Engineer: A cysteine flanked by two glycines marks one loop of the site on our target, a bacterial ferredoxin. The binder is a nanobody, and each chain is numbered sequentially.

Target: MQVYKGLNYGGSEWTPKFVASIDPEKCIGCGRCVKVCSQGVLGFGYLDDGEEDRMRASIANKDKCIGCRACGMTCVKKAYSFEPKAV

Starting nanobody: QVQLQESGGGLVQAGSSLRLACAATGSSYYIYNMGWYRQAPGKQRGMVAIINILGYTKYADSVKGRFTISRDNAKNTVYLQMNSLKPEDTATYYCHARAFDEEYDDYDAEKYWGQGTQVTVSS

The two are predicted to dock like this:
């Protein structure tokens, strides 16, 4: 499968890994990922039928993701999965 | 450990307003959610309003449009502005926080509770 690739400043290839999912059972809703994302990809949602303080990170604007994985790197609960983009 | 100190409760007439405040202390802790729960005699404790460190909020349906939660992150303090109070709002109001100790990886995201402050709304 061919995947989208970018070039770094030196001309070397790298493979962006775009946000795919956030495990709601691992996420504690701390918000660090939302703060670190420079592209406005992430927001907050609620789990299911309104369990009280179960606010969780959510993928609000996936089309804005640049594949940098900063959100996963800051996640203390390792709740993120990432995928390359098929071309 | 996070410690929560509540203030602002009291006895008021229906239609009045009150403002609750809750200050949190815990120097090594990341306090990412704060909020208010309430419990009337014979009932289960229920969420009233919550706010996270980025300002996202959720309200119980019974208080929407009447109560406003806000947060001052510099003071680690959450406020509940309660307008158009009704007798059914009578309860003990508990400050609530979720936090974890930033000195440890992946440990002890815990819930913390205040001692409660009484709000009584007379008809």
């Amino acid at each position: 499968m061919q995947v989208y690739k970018g070039l770094n400043y030196g001309g070397s290839e790298w493979t962006p890994k775009f946000v795919a999912s956030i495990d709601p059972e691992k996420c504690i809703g701390c918000g660090r990922c939302v703060k670190v994302c420079s592209q406005g990809v992430l927001g907050f949602g609620y789990l299911d039928d309104g369990e009280e303080d179960r606010m969780r990170a959510s993928i609000a604007n996936k089309d804005k993701c640049i594949g940098c994985r900063a959100c996963g790197m800051t996640c203390v609960k390792k709740a993120y999965s990432f995928e390359p983009k098929a071309v | 450990q996070v410690q929560l100190q509540e203030s602002g409760g009291g006895l008021v007439q229906a239609g009045s307003s009150l403002r609750l405040a809750c200050a949190a202390t815990g120097s090594s802790y990341y306090i990412y959610n704060m909020g208010w729960y309430r419990q009337a005699p014979g009932k289960q404790r229920g969420m009233v309003a919550i706010i996270n460190i980025l300002g996202y909020t959720k309200y119980a349906d019974s208080v929407k449009g009447r109560f406003t939660i806000s947060r001052d992150n510099a003071k680690n303090t959450v406020y509940l502005q309660m307008n158009s109070l009704k007798p059914e709002d009578t309860a003990t109001y508990y400050c609530h926080a979720r936090a974890f100790d930033e000195e440890y990886d992946d440990y002890d995201a815990e819930k913390y509770w205040g001692q409660g402050t009484q709000v009584t709304v007379s008809s």

Analyst: All structures and outcomes here come from a structural model, so they are plausible but untested predictions.

Engineer: The first design combines Y30H, K58N and R98G. What do the original residues touch?

Analyst: Tyr30 hydrogen-bonds to the backbone of target Cys30, Lys58 rests on target Tyr46, and Arg98 forms a salt bridge with target Asp53. The combination is expected to hurt. The model cannot place it reliably, so no single change can be blamed.

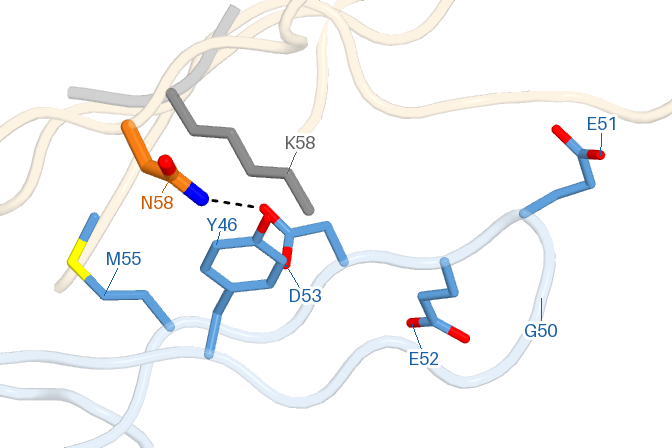
K58N near target Tyr46 and Asp53, with the old side chain gray, the new one orange and target residues blue. Dashes in these pictures mark polar contacts in a single prediction; the discussion ignores those that don't recur across predictions.

Engineer: What about Y30H alone?

Analyst: Replacing that partner of target Cys30 is expected to hurt. His30 makes no lasting contact, probably because the shorter ring cannot reach the backbone as tyrosine's hydroxyl does.

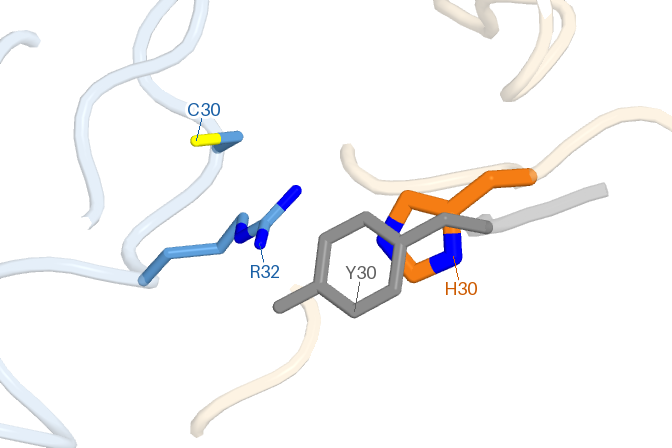
Y30H beside target Cys30 and Arg32.

Engineer: How do I50H, N52F and Y56W fare in CDR2?

Analyst: Ile50 touches target Asp53 and Met55, Asn52 touches target Phe44 and Met55, and Tyr56 also leans on Phe44. Together the changes are expected to hurt. No dependable arrangement emerges; the larger side chains may crowd this patch.

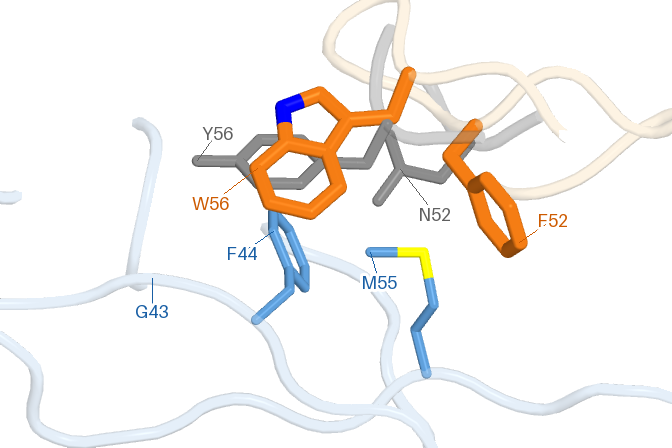
Y56W and N52F near target Phe44 and Met55.

Engineer: And I50R with T57S?

Analyst: Ile50 lies against target Asp53 and Met55, while the backbone of Thr57 hydrogen-bonds to target Tyr46. This pair is expected to hurt. Arg50 gains a salt bridge to Asp53 but leaves Met55, and Ser57 only grazes Tyr46. The added charge may not repay those losses.

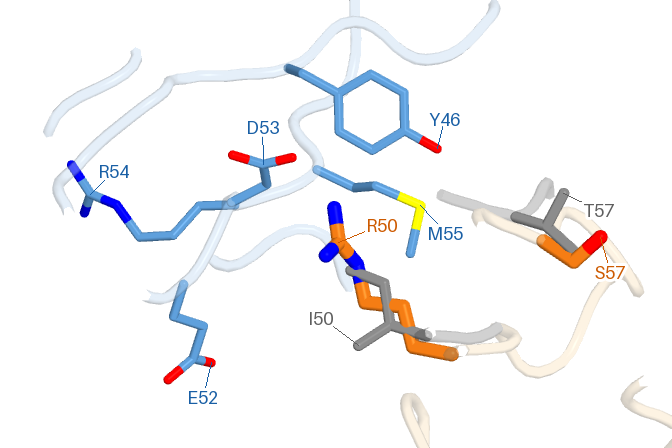
I50R and T57S with target Tyr46, Asp53 and Met55.

Engineer: Next are Y30R, Y32V and Y56T.

Analyst: Tyr30 and Tyr32 cover the target's Ile28–Cys30 loop, and Tyr56 meets target Phe44. Replacing them is expected to hurt badly. The complex is too uncertain to read, but losing rings on both patches plausibly removes much of the buried surface.

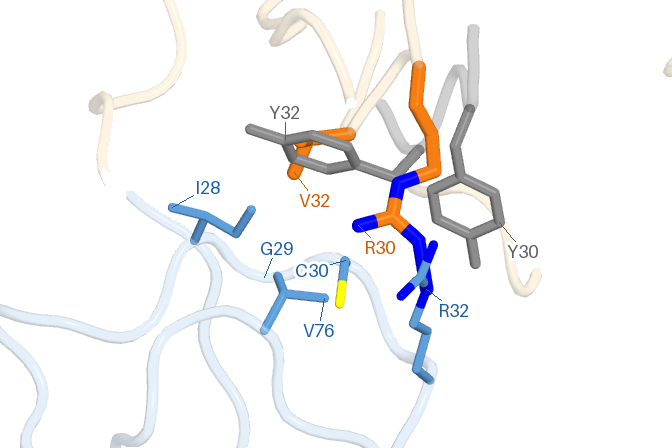
Y32V and Y30R by target Ile28, Gly29 and Cys30.

Engineer: What do F100L and D106E do in CDR3?

Analyst: Phe100 touches target Ile28 and Arg32, and Asp106 has no regular partner. Little difference is expected, so the starting sequence remains the running best. Leu100 keeps Ile28, and the backbone of Glu106 bonds to target Lys77, but lost bonds to target Glu52 and Asp53 may offset that.

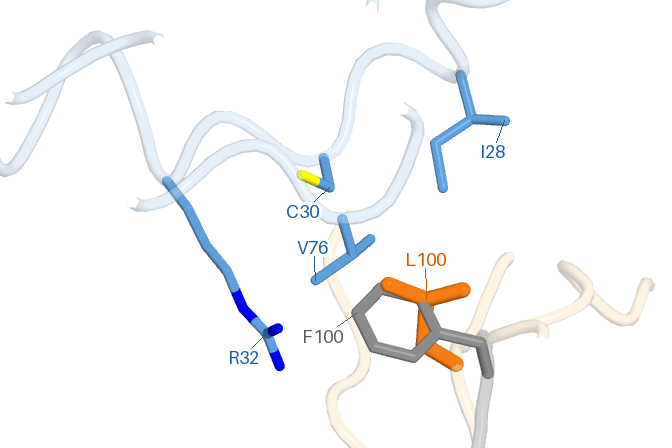
F100L near target Ile28 and Arg32.

Engineer: Suppose the unpartnered Asp106 changes alone, as D106Q.

Analyst: That is expected to be neutral. Gln106 merely brushes target Lys77, suggesting this side chain contributes little.

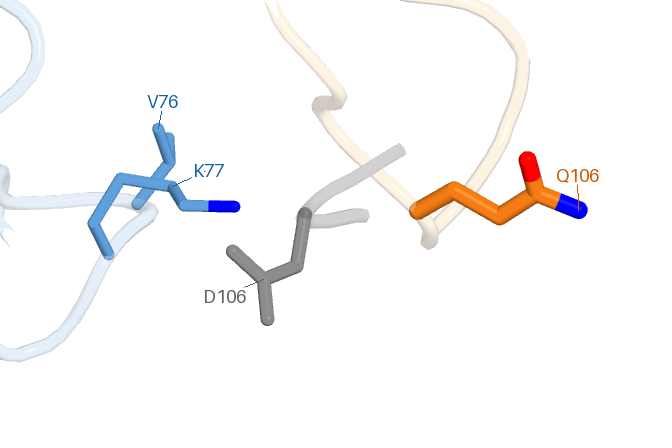
D106Q beside target Val76 and Lys77.

Engineer: What about I31P, E103D and D106Y?

Analyst: None of the original residues holds the target steadily, yet the set is expected to hurt. With no trustworthy placement, contacts cannot explain it. Proline might distort CDR1, but nothing isolates that.

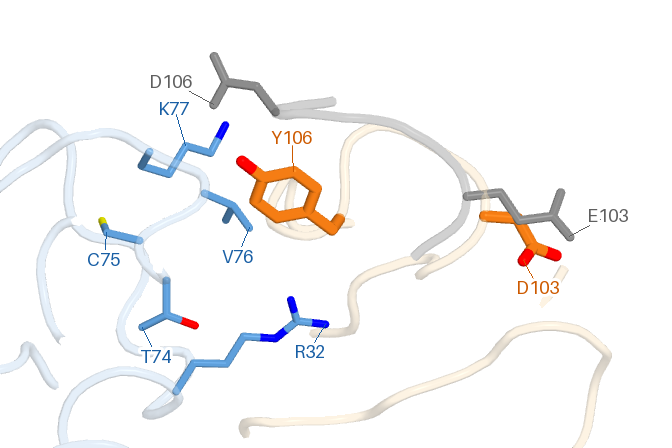
D106Y and E103D, laid onto the earlier design's pose, near target Arg32, Val76 and Lys77.

Engineer: Now L54F with R98K.

Analyst: Leu54 touches target Gly31, Val34 and Phe44, and Arg98 pairs with target Asp53. These changes are expected to help, and both enter the running best. Phe54 trades Val34 for target Lys35. Lys98 stays against Asp53 without the salt bridge, near the like charge of target Arg56. Binder Asn33 and Tyr107 gain hydrogen bonds to target Asp53 and Arg32 respectively, so the benefit may be partly indirect.

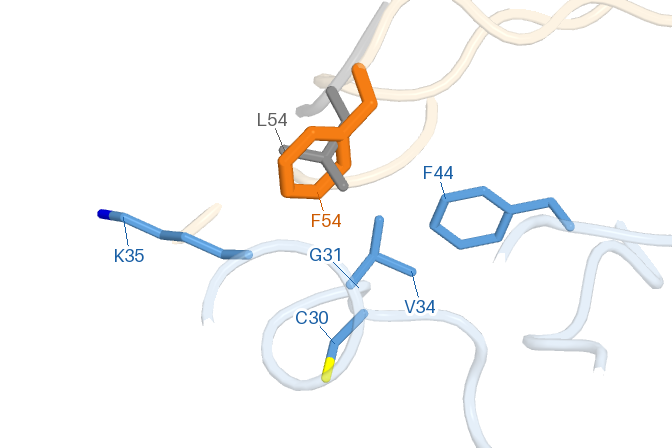
L54F among target Gly31, Val34, Lys35 and Phe44.

Engineer: What does K58V do on that background?

Analyst: Lys58 lies against target Tyr46. Valine is expected to help, and it is carried forward. Val58 keeps the contact and binder Met47 joins it, while binder Tyr56 reaches target Met55. A compact, nonpolar side chain probably suits the aromatic ring and lets its neighbours settle.

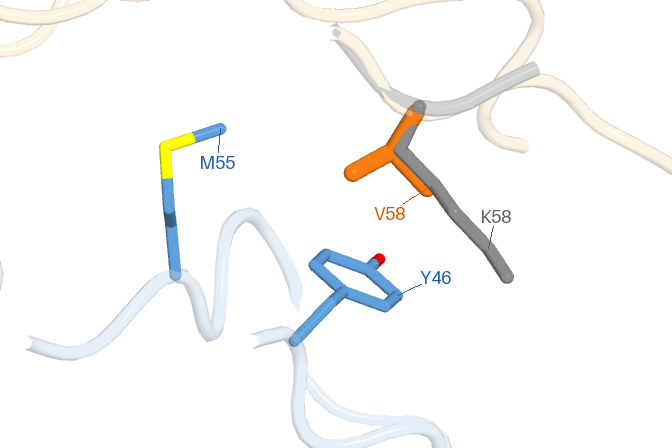
K58V with target Tyr46 and Met55.

Engineer: And K98L?

Analyst: In the running best, Lys98 bonds to the backbone of target Asp53, close to target Arg56. Despite removing that like-charge pairing, the change is expected to hurt. Leu98 hardly reaches the target, and binder Asn33 loses its bond to Asp53. The position seems to need a long hydrogen-bond donor.

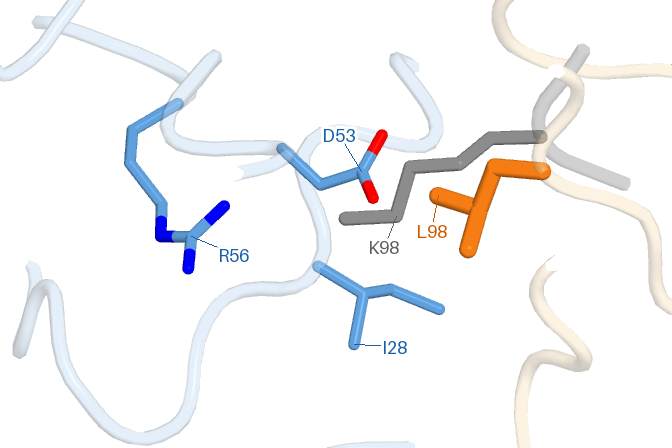
K98L near target Ile28, Asp53 and Arg56.

Engineer: How about Y32F, N52T and A109R?

Analyst: Tyr32 covers the target's Ile28–Cys30 loop and bonds to the Ile28 backbone. Asn52 touches target Phe44 and Met55, and Ala109 touches Ile28. This design is expected to hurt. Phe32 and Thr52 keep their neighbours, though the hydroxyl's bond is gone, and Arg109 finds no stable partner. Any of the changes could be responsible.

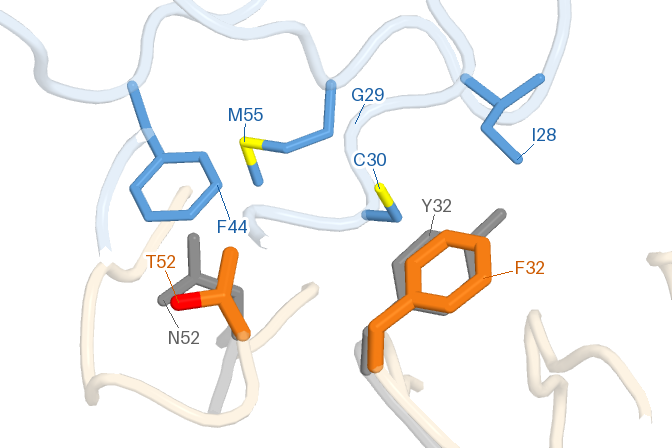
Y32F and N52T with target Ile28, Cys30, Phe44 and Met55.

Engineer: Then Y32S with F54L?

Analyst: Tyr32 spans that same loop, and Phe54 meets target Gly31, Lys35 and Phe44. Here the changes are expected to hurt severely. Leu54 still reaches target Val34 and Phe44, but Ser32 only skims target Cys30. Uncovering the loop is the likelier cause, since its glycine leaves room for a flat ring.

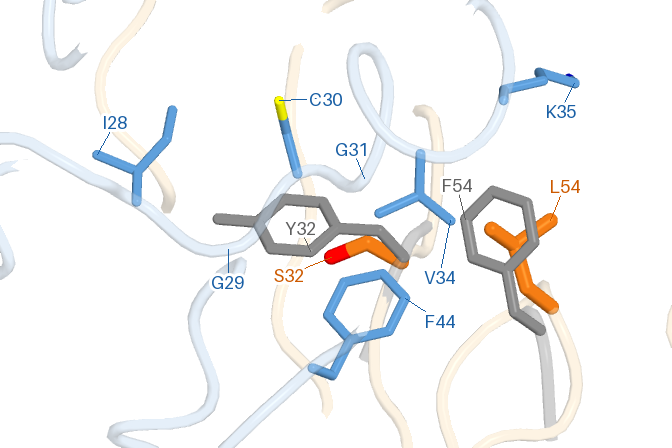
F54L and Y32S near target Ile28, Cys30, Val34 and Phe44.

Engineer: What does F100L do by itself?

Analyst: Phe100 still contacts target Ile28 and Arg32. No real shift is expected, and the change is not kept. Leu100 retains only Ile28, so the ring's contact with Arg32 looks dispensable.

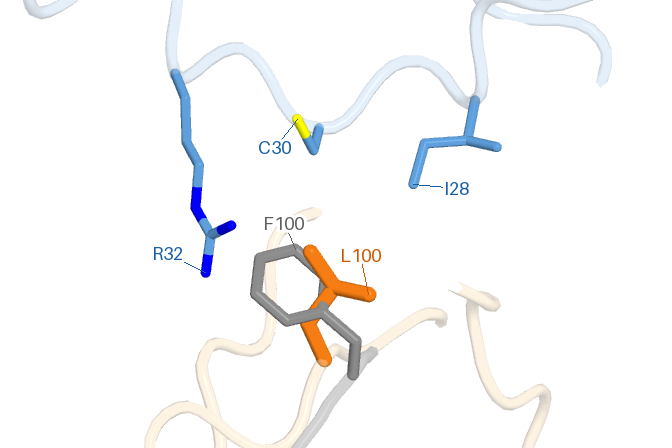
F100L beside target Ile28, Cys30 and Arg32.

Engineer: Next come N33Q, V58K and K98N.

Analyst: Asn33 and Lys98 both hydrogen-bond to target Asp53, and Val58 sits on target Tyr46. Changing them is expected to hurt. Gln33 bonds instead to the target backbone at Asp53 and Met55, Lys58 stays on Tyr46, and Asn98 falls out of contact. That fits the earlier single changes at 58 and 98, leaving glutamine's own effect unclear.

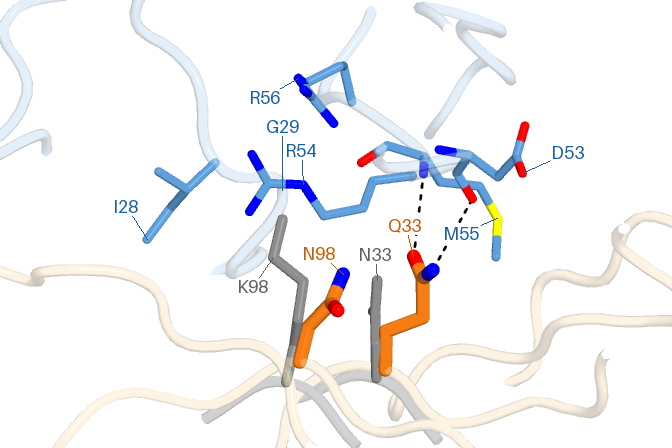
N33Q and K98N near target Asp53, Arg54 and Met55.

Engineer: And N52V with D105E?

Analyst: Asn52 lies against target Phe44 and Met55, while Asp105 just brushes target Val76. The pair is expected to hurt. Val52 loses Met55, Glu105 makes no steady contact, and binder Phe54 comes off Phe44, hinting at a disturbed CDR2.

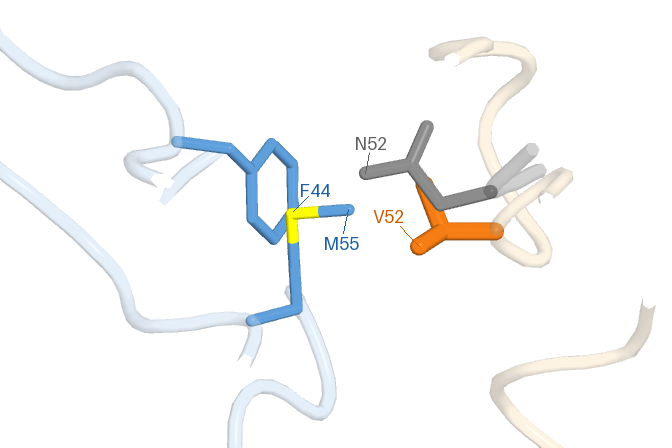
N52V beside target Phe44 and Met55.

Engineer: What about N52I alone?

Analyst: From that same spot by target Phe44 and Met55, the change is expected to hurt greatly. Ile52 keeps both contacts, but binder Phe54 loses Phe44 and binder Tyr56 loses Met55. Asparagine may support the loop's shape in a way that branched or bulky replacements cannot, even beside a hydrophobic patch.

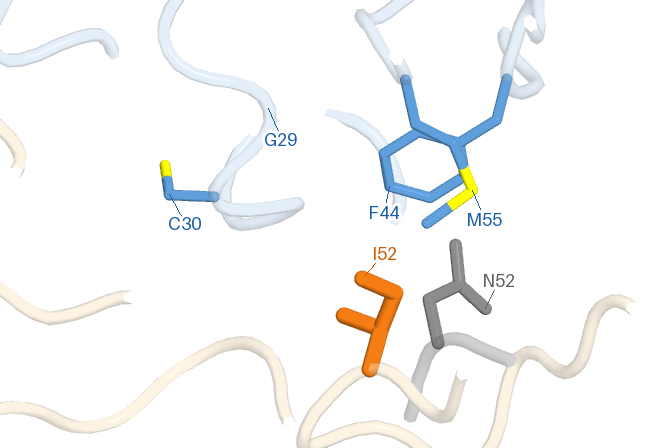
N52I with target Phe44 and Met55.

Engineer: How do I50A, F54L and Y56N fare?

Analyst: Ile50 now touches target Tyr46, Asp53 and Met55; Phe54 touches target Gly31, Lys35 and Phe44; and Tyr56 covers target Phe44, Gly45 and Met55. These are expected to hurt substantially. Ala50 keeps only Asp53 and Asn56 only Phe44, while Leu54 remains well engaged. Stripping cover from Tyr46 and Met55 is the probable cost.

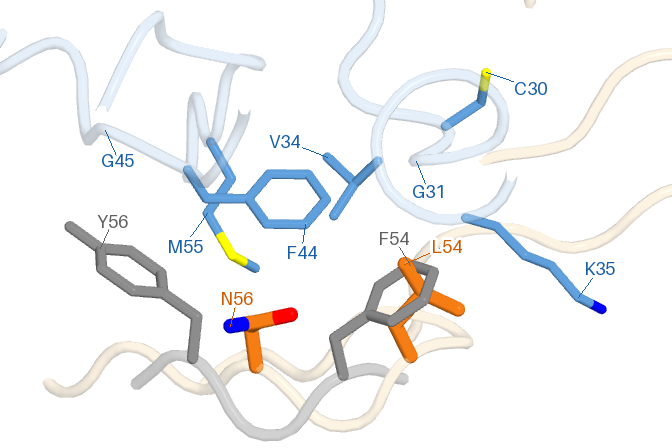
F54L and Y56N near target Val34, Phe44, Gly45 and Met55.

Engineer: And Y32F, F54L and F100V together?

Analyst: Tyr32 covers the target's Ile28–Cys30 loop and bonds to its backbone, Phe54 meets target Gly31, Lys35 and Phe44, and Phe100 meets target Ile28 and Arg32. The combination is expected to help and becomes the running best. Phe32 still covers the loop, Leu54 touches target Val34 and Phe44, and Val100 scarcely reaches Ile28. The contacts do not explain the gain, and no change can be credited alone.

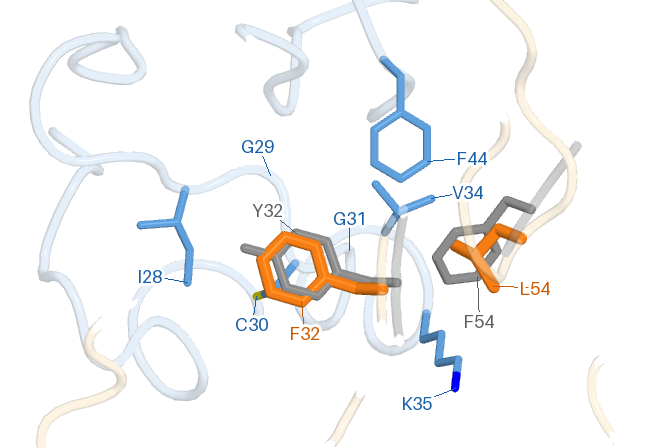
F54L and Y32F with target Ile28, Cys30, Val34 and Phe44.

Engineer: Which design is best overall?

Analyst: That last one, carrying Y32F, K58V, R98K and F100V, with position 54 back at leucine. It is predicted to be far better than the start, with a confidently modelled interface.

Final nanobody: QVQLQESGGGLVQAGSSLRLACAATGSSYYIFNMGWYRQAPGKQRGMVAIINILGYTVYADSVKGRFTISRDNAKNTVYLQMNSLKPEDTATYYCHAKAVDEEYDDYDAEKYWGQGTQVTVSS

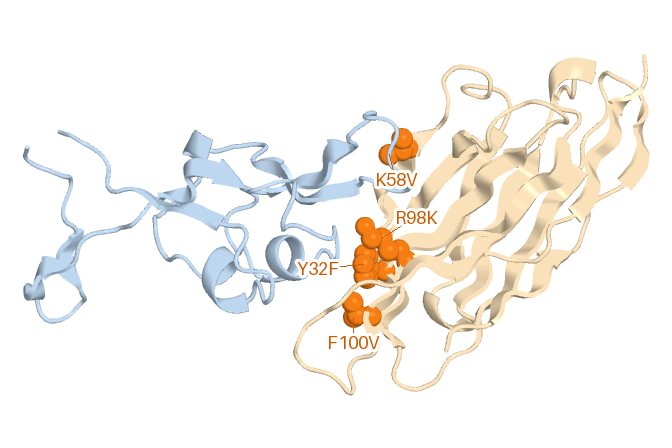
The final complex, with the target pale blue, the binder pale orange and side chains that differ from the start as orange spheres.

Engineer: So what does this target want from a binder?

Analyst: The predictions favor aromatic cover for the target's Ile28–Cys30 loop, from Tyr30 and a tyrosine or phenylalanine at 32. Over target Phe44, Tyr46 and Met55, they favor Ile50, Tyr56, a compact nonpolar Val58, and leucine or phenylalanine at 54, with asparagine kept at 52. Target Asp53 suits hydrogen-bond donors: Asn33, His96 and the long Lys98. At the rim, binder Arg45, Glu102 and Asp108 pair with target Glu52, Arg32 and Lys77 respectively, though no design tests those bridges directly. Positions 100 and 106 appear more tolerant.

The predictions argue against shrinking the rings at 30, 32 and 56, placing branched side chains at 52, shortening 98, or trading nonpolar contact for an extra salt bridge.